A minibinder for an archaeal HTH bat-type domain-containing protein

The binder covers a surface of this archaeal HTH bat-type domain-containing protein where an arginine-bearing helix, a loop and an exposed strand edge surround a hydrophobic patch. All structures and binding effects here are computed predictions, with no experimental measurement behind them.

The target: MIEGDNMSNRLAELNLRYMQVEFSLETGVNLPGSALPEFFPMCEFITLHERTESGLICYLRLEFSHKDKLKGNYGAIKILEVISQTPNSALVKALAGGPVAMIFSRHEDAWWISPTYLNGNGMMMTIRGTTEGLRRIRTELSALVGNGFSVKLGSESLRSPEFIDLLPQKQRLVLDKAIEMGYYSRPRGCTQRDIAEAMNIKQATVSEHLQSAESKIIHSIGK

The starting binder: RRREELSELFFLFFERALDFLDDDDGGYVVEIRYHNDDDEEYLELRIYDDDGDVIYVFRVRLR

Co-folded model of the target and the binder:
């Protein structure tokens, strides 16, 4: 086979990298997310559920002064479901539909990993992707907010990634199935083997993905 | 005009960072910072080793 610009065996040639991007609320002043810290002093990305035409459906950890903030409508995010909550924090399923989230929703060559959050100091994004994906992210961000953001690039994890390098879409699919089948109910509504059968994957794969998602969620809730 | 000059310089620094990391055997981090206040404006490239120590700093002053 003669190689062209179609590199269908690209996984062996892909060079995934890490990028962190930081920018202040002032740099992002024209983005709808700039108003979020007024209502949620911390908005932390936990994991991706799904890419859609309207943005990223994802799990977020929100901190707030009063739980009535969970009932509001916000330009940068739409809260779809409250998964769990304390008096001052919640894990939610949300649609992130602002212009920054759309950069990540339109392509699969770069994606958010932890730590990624928005607070009173601004936006912090940690990004895993191909070299071309990271070039695209930088270009599209520059078009949105100018060049007042900082960038860190590395060939290895810029933070302790633990299970961050697992494919996010498979982790999301396994987690959603587990919730649907009542795995997290008391008493449990199913076993991991039941989930594996429902998804036609190995039980070890279910265990690995749930363990990673559980670790992220438990650490985001605090204790 | 000035925004275009900064955008081009940032792009150049970003490409240089990617080129540096292609030769890196791991652990190094390249950071690109933009600074602008009343006294000075510059774009800065920093390289950190795998211990987090700064081992190289390069600035291009814009003002």
């Amino acid at each position: 086979m003669i190689e062209g610009d179609n590199m269908s065996n690209r996984l062996a040639e892909l060079n995934l990298r890490y990028m962190q991007v930081e920018f202040s609320l002032e740099t992002g002043v024209n983005l709808p997310g700039s108003a979020l810290p007024e209502f949620f002093p911390m908005c932390e990305f936990i994991t991706l559920h799904e890419r859609t035409e309207s943005g990223l459906i994802c799990y977020l950890r929100l901190e707030f002064s009063h739980k009535d903030k969970l009932k509001g409508n916000y330009g940068a995010i739409k809260i779809l479901e409250v998964i769990s909550q304390t008096p001052n924090s919640a894990l939610v399923k949300a649609l992130a539909g602002g212009p920054v989230a759309m950069i990540f929703s339109r392509h699969e060559d770069a994606w958010w990993i932890s730590p990624t959050y928005l607070n009173g100091n601004g936006m912090m994004m940690t990004i895993r992707g191909t070299t071309e994906g990271l070039r695209r992210i930088r270009t599209e961000l520059s078009a949105l907010v100018g060049n007042g953001f900082s960038v860190k690039l590395g060939s290895e994890s810029l933070r302790s990634p633990e299970f961050i390098d697992l494919l996010p879409q498979k982790q999301r699919l396994v987690l959603d199935k587990a919730i649907e089948m009542g795995y997290y109910s008391r008493p449990r509504g199913c076993t991991q083997r039941d989930i594996a059968e429902a998804m036609n994957i190995k039980q070890a794969t279910v265990s690995e993905h749930l363990q990673s998602a559980e670790s992220k969620i438990i650490h985001s809730i605090g204790k | 005009r000035r925004r275009e000059e900064l955008s081009e310089l940032f792009f150049l620094f970003f490409e240089r960072a990617l080129d540096f990391l292609d030769d890196d055997d791991g652990g190094y981090v390249v950071e690109i910072r933009y600074h602008n206040d009343d006294d000075e404006e510059y774009l800065e490239l920093r390289i950190y080793d795998d211990d987090g120590d700064v081992i190289y700093v390069f600035r291009v002053r814009l003002r």

The binder lays its helix (helix 1) across the patch and pairs its first strand with the target's, through backbone hydrogen bonds from binder V30 and I32 to target L153 and V151. Each trial makes replacements in the current lead, initially the starting binder, and is compared with it.

1. What does L21->R do in the binder's helix? It is expected to hurt. Leucine rests against target L153 and G154, whereas arginine finds no lasting partner, and binder D22 loses its salt bridge to target R17. Although binder L18 gains a hydrogen bond to R17, a long, charged side chain seems a poor substitute here.

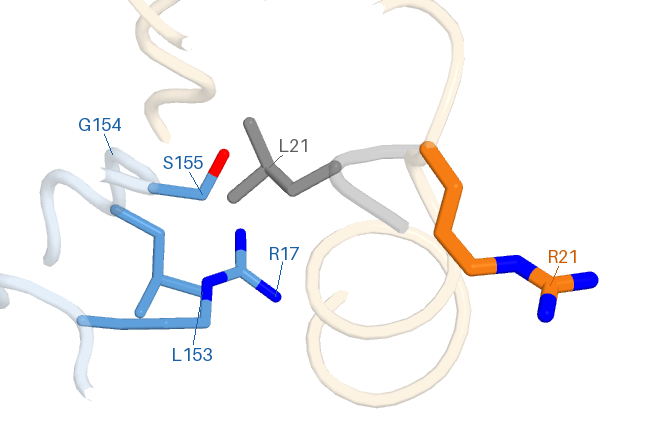
L21->R beside target R17, L153 and G154, with the old side chain gray, the new orange and target residues blue. Throughout, dashed lines are the polar contacts of just the one model drawn; a bond that most other predictions lack is treated as absent in the text.

2. How does the helix take L6->E/F14->E/E15->R? These are expected to hurt badly, and no reliable complex is predicted. In the lead, L6 touches target N147, F14 nestles among target M19, L134, R135, R138, V151 and L153, and E15 pairs with R135. Burying a carboxylate and facing arginine with arginine could both be costly, but neither is isolated.

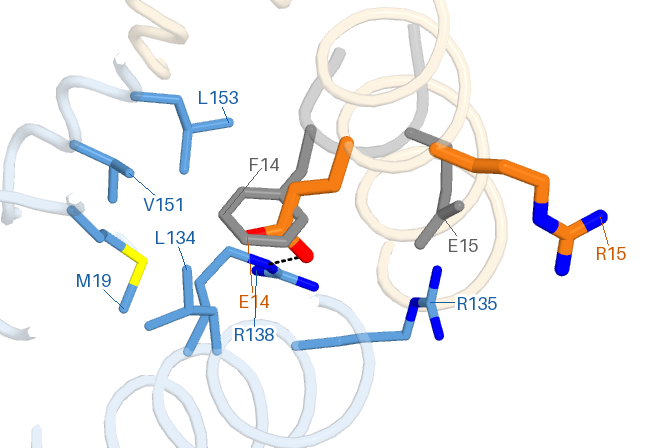
F14->E and E15->R near target M19, L134, R135, R138, V151 and L153.

3. What about S7->D/Y34->I, in the helix and first strand? The pair is expected to help and becomes the current lead. Position 7 only grazes target S142 and N147 either way, and isoleucine makes less contact with target G148 than tyrosine does. Binder R33 now meets target S150, but the contacts do not clearly explain the gain.

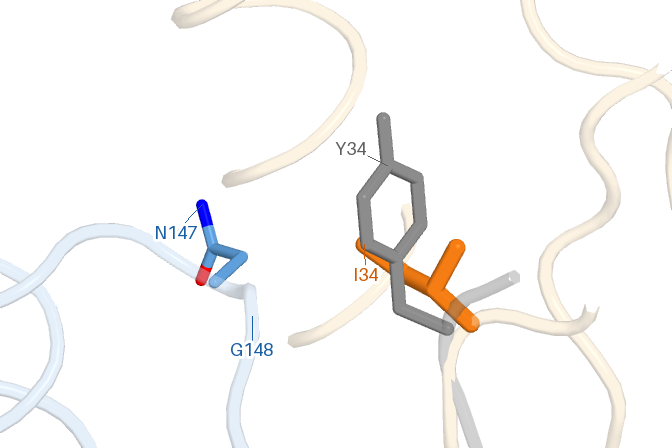
Y34->I beside target N147 and G148.

4. And if that position changes again, with D7->P? This is expected to help, and it is carried forward. Proline merely brushes target N147, so the contacts offer no explanation. Its ring may favorably restrict the backbone, though proline often disturbs helices.

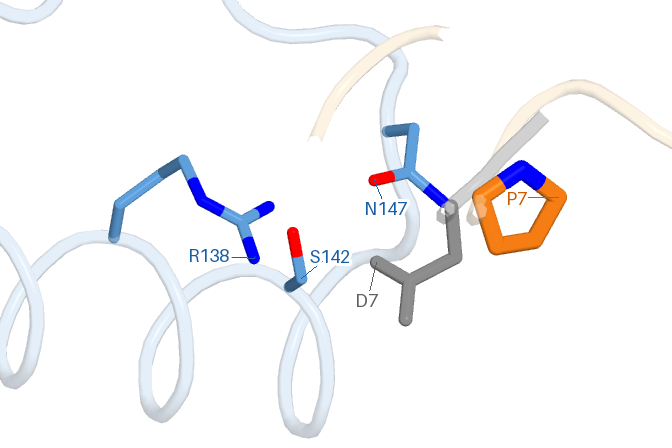
D7->P near target R138, S142 and N147.

5. What follows from F14->L/D50->A/I55->A? The set is expected to hurt greatly, leaving the binder's placement uncertain. Neither D50, in a loop, nor I55, in the third strand, has a persistent target partner. Shrinking F14 in the hydrophobic patch is the natural suspect, although the alanines could weaken the binder's own fold.

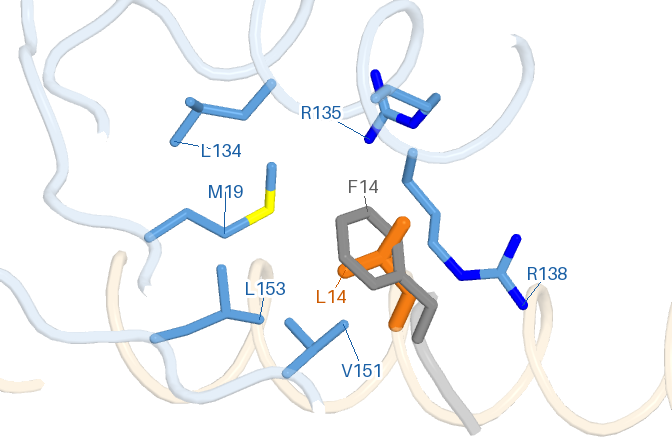
F14->L among target M19, L134, R135, R138, V151 and L153.

6. How does F14->L/E31->T compare? It too is expected to hurt severely, with no dependable arrangement predicted. In the lead, E31 lies along target K152 from the first strand. The leucine shared with the previous trial strengthens suspicion of position 14, without separating it from its companions.

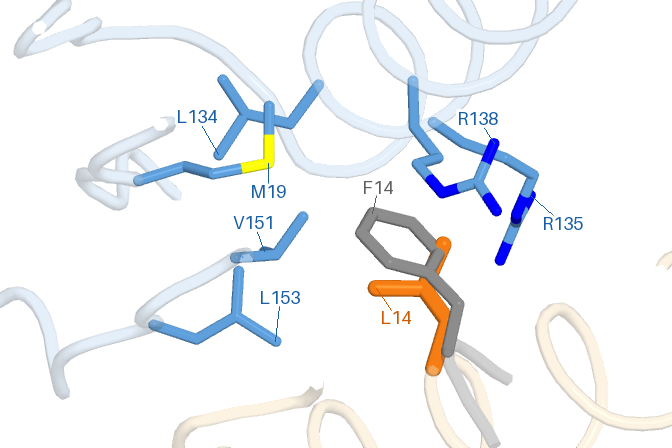
F14->L near target L134, V151 and L153.

7. Where does F10->R/D22->A/V29->T lead? Expect it to hurt considerably. Binder F10 touches target R138, N147, F149 and V151. Arginine hydrogen-bonds to the F149 backbone but abandons V151 and brings positive charge near R138. Alanine removes the salt bridge to target R17, and position 29 shifts from target K152 to L158. The electrostatic changes plausibly share the blame.

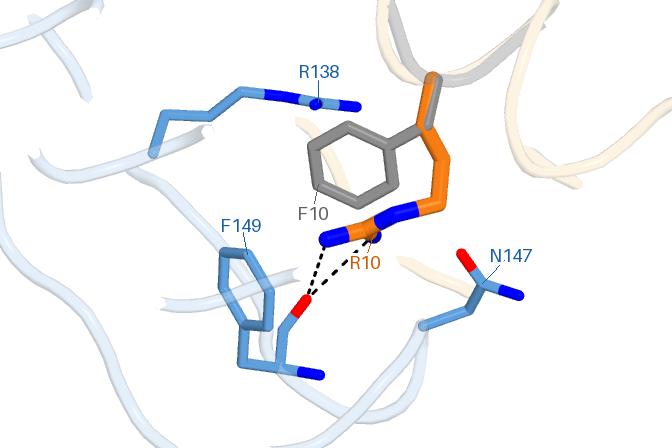
F10->R near target R138, N147 and F149, with the old binder laid onto the new pose.

8. What happens with F14->Y/L21->M/I32->V? Though chemically modest, they are expected to hurt a great deal, and the complex cannot be placed with confidence. Tyrosine would bring a hydroxyl into the hydrophobic patch, methionine alters the side chain beside target L153, and valine shortens a residue whose backbone pairs with target V151. Any could contribute.

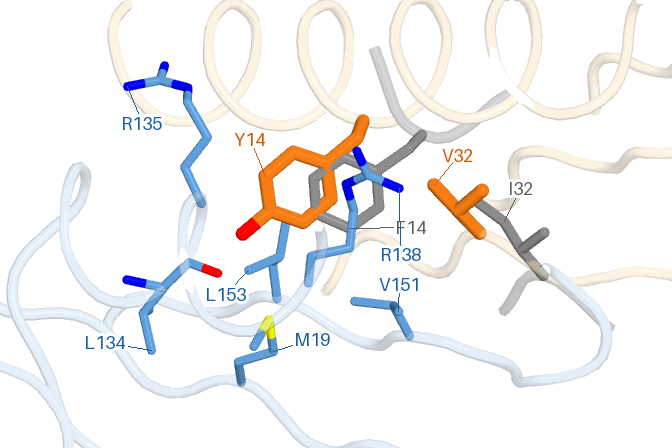
F14->Y and I32->V near target M19, L134, V151 and L153.

9. What is the effect of V30->A in the first strand? It is expected to make little difference, so the lead stays. The hydrogen bond to target L153 survives, as it needs only backbone atoms, although binder V29 slips off target K152.

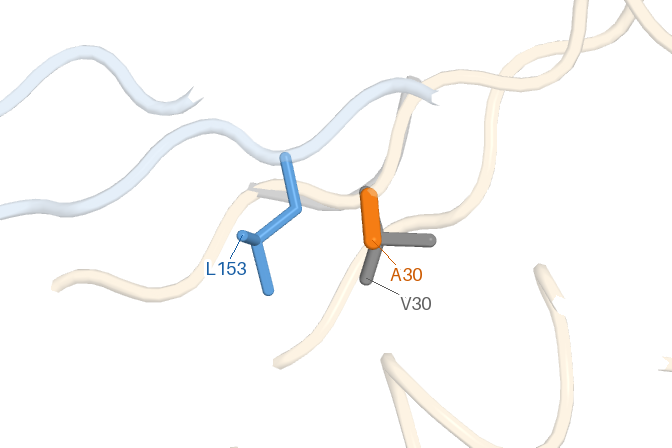
V30->A beside target L153.

10. How does L6->Y/F10->N/F11->D fare in the helix? It is expected to hurt substantially. Tyrosine hydrogen-bonds to the backbone of target N147, and D11 forms a salt bridge with target R138. Yet N10, while bonding to R138, gives up phenylalanine's contacts with N147, F149 and V151, and binder F14 loses target L134. The new polar bonds apparently cannot repay the lost packing.

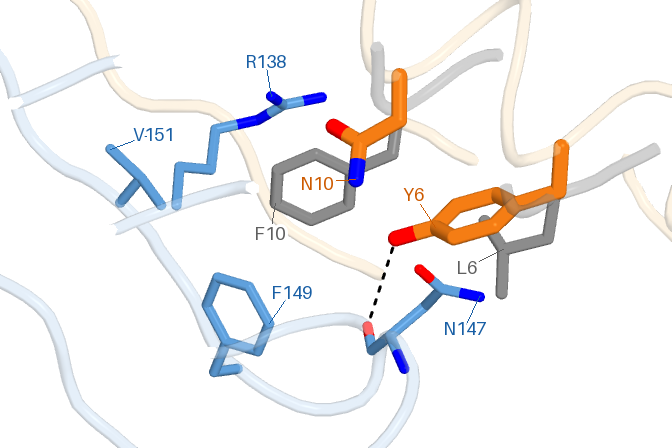
F10->N and L6->Y near target R138, N147, F149 and V151.

11. What comes of E15->D/E31->T? The pair is expected to hurt. Aspartate forms salt bridges with target R135 and R138 but loses glutamate's snug contact along R135, while threonine still touches target K152. The shorter acid may fit less well, though the threonine could also be responsible.

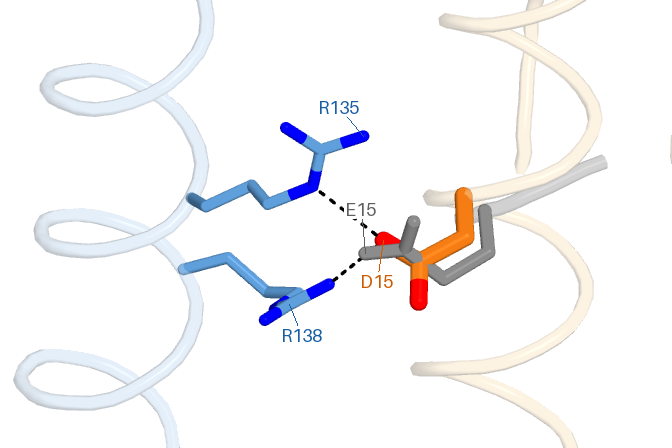
E15->D beside target R135 and R138.

12. What of F10->R/Y28->F/E31->M? These are expected to hurt heavily. Arginine bonds to the backbone of target N147 and F149 but no longer lies against R138 or V151. Loop residue 28 stays at the fringe, and methionine keeps contact with target K152 without a complementary charge. Arginine at 10 is again suspect, and again accompanied.

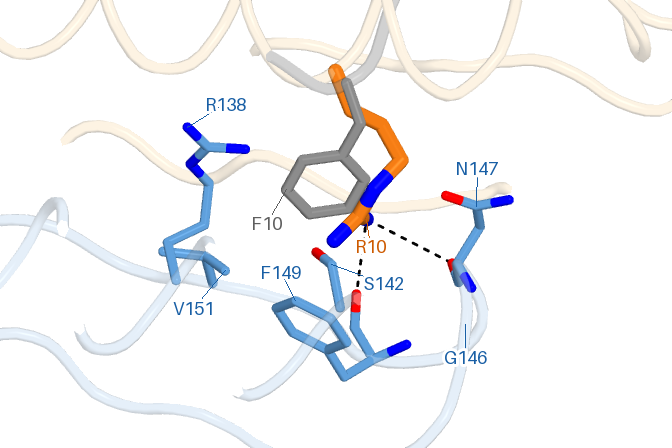
F10->R near target R138, N147, F149 and V151.

13. How does the design respond to F10->Q/G26->P? Binding is expected to stay about the same, and neither is kept. Glutamine remains against target N147 and F149 and hydrogen-bonds to both the side chain and backbone of N147, perhaps offsetting the lost ring. The proline, in a loop, only skims target S155.

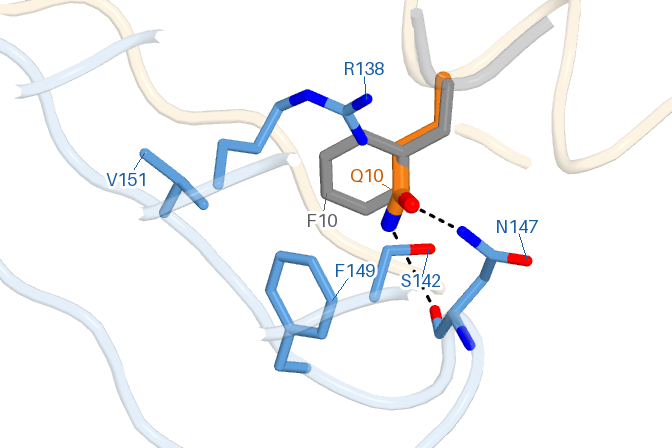
F10->Q near target R138, N147, F149 and V151.

14. What does P7->D/F10->Q/F11->A bring to the helix? The combination is expected to help and becomes the current lead. D7 now forms a salt bridge with target R138 and hydrogen bonds with S142 and N147, while Q10 links R138 and N147 and still touches F149. Removing the F11 ring from R138 may let that arginine join this network, since neither aspartate nor glutamine bonds to it in the earlier trials that retain F11.

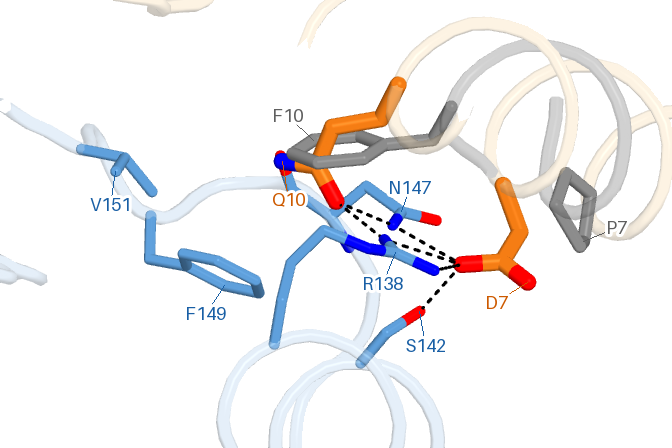
F10->Q and P7->D near target R138, S142, N147 and F149.

15. And D7->Y/A11->K/I34->Y? They are expected to hurt sharply. Y7 hydrogen-bonds to target R138 but cannot supply a salt bridge, and K11 puts positive charge against that arginine. Binder Q10 loses its bonds to the R138 and N147 side chains and its contact with target F149. Y34 regains target G148 and bonds to S150, apparently too little to offset the disrupted network.

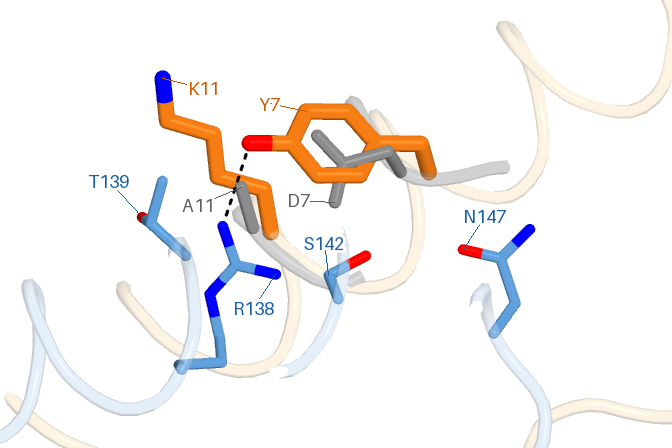
D7->Y and A11->K near target R138, S142 and N147.

16. What does F14->L do alone? It is expected to hurt, so phenylalanine stays. Leucine still touches target R135, R138 and L153 but misses M19, L134 and V151, and binder L21 loses its hold on target S155. The smaller side chain probably underfills the patch.

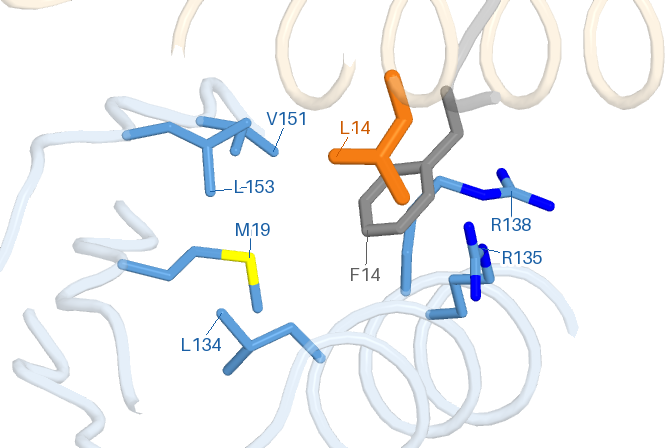
F14->L among target M19, L134, R135, R138, V151 and L153.

The best design comes from trial 14. It differs from the start by S7->D/F10->Q/F11->A/Y34->I and is predicted to bind far better, with a confidently modelled interface.

Its sequence: RRREELDELQALFFERALDFLDDDDGGYVVEIRIHNDDDEEYLELRIYDDDGDVIYVFRVRLR

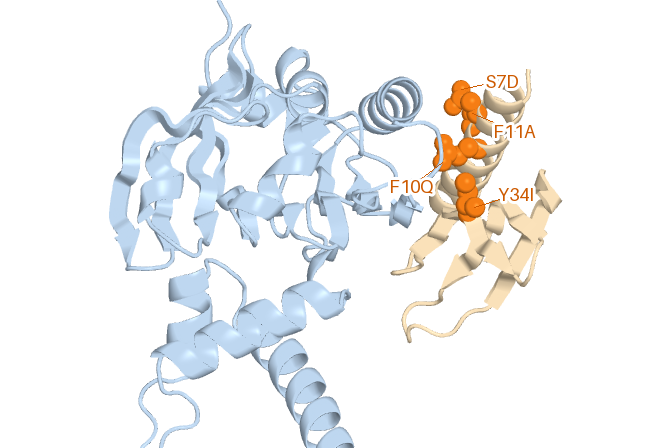
The final complex, with the target pale blue, the binder pale orange and side chains that differ from the start as orange spheres.

What, then, does this target want? The predictions favor phenylalanine at binder position 14 to fill the patch around target M19, L134, V151 and L153, with leucine at 21 alongside. They favor aspartate at 7, glutamine at 10 and alanine at 11 as a group, facing target R138, S142 and N147. The best design also keeps glutamate at 15 for target R135, aspartate at 22 for target R17, and backbone pairing through 30 and 32, with alanine tolerated at 30. The predictions argue against shrinking F14 or putting arginine at 21 and, from combined replacements only, against a polar group at 14 or positive charges at 10, 11 and 15, near the target's arginines.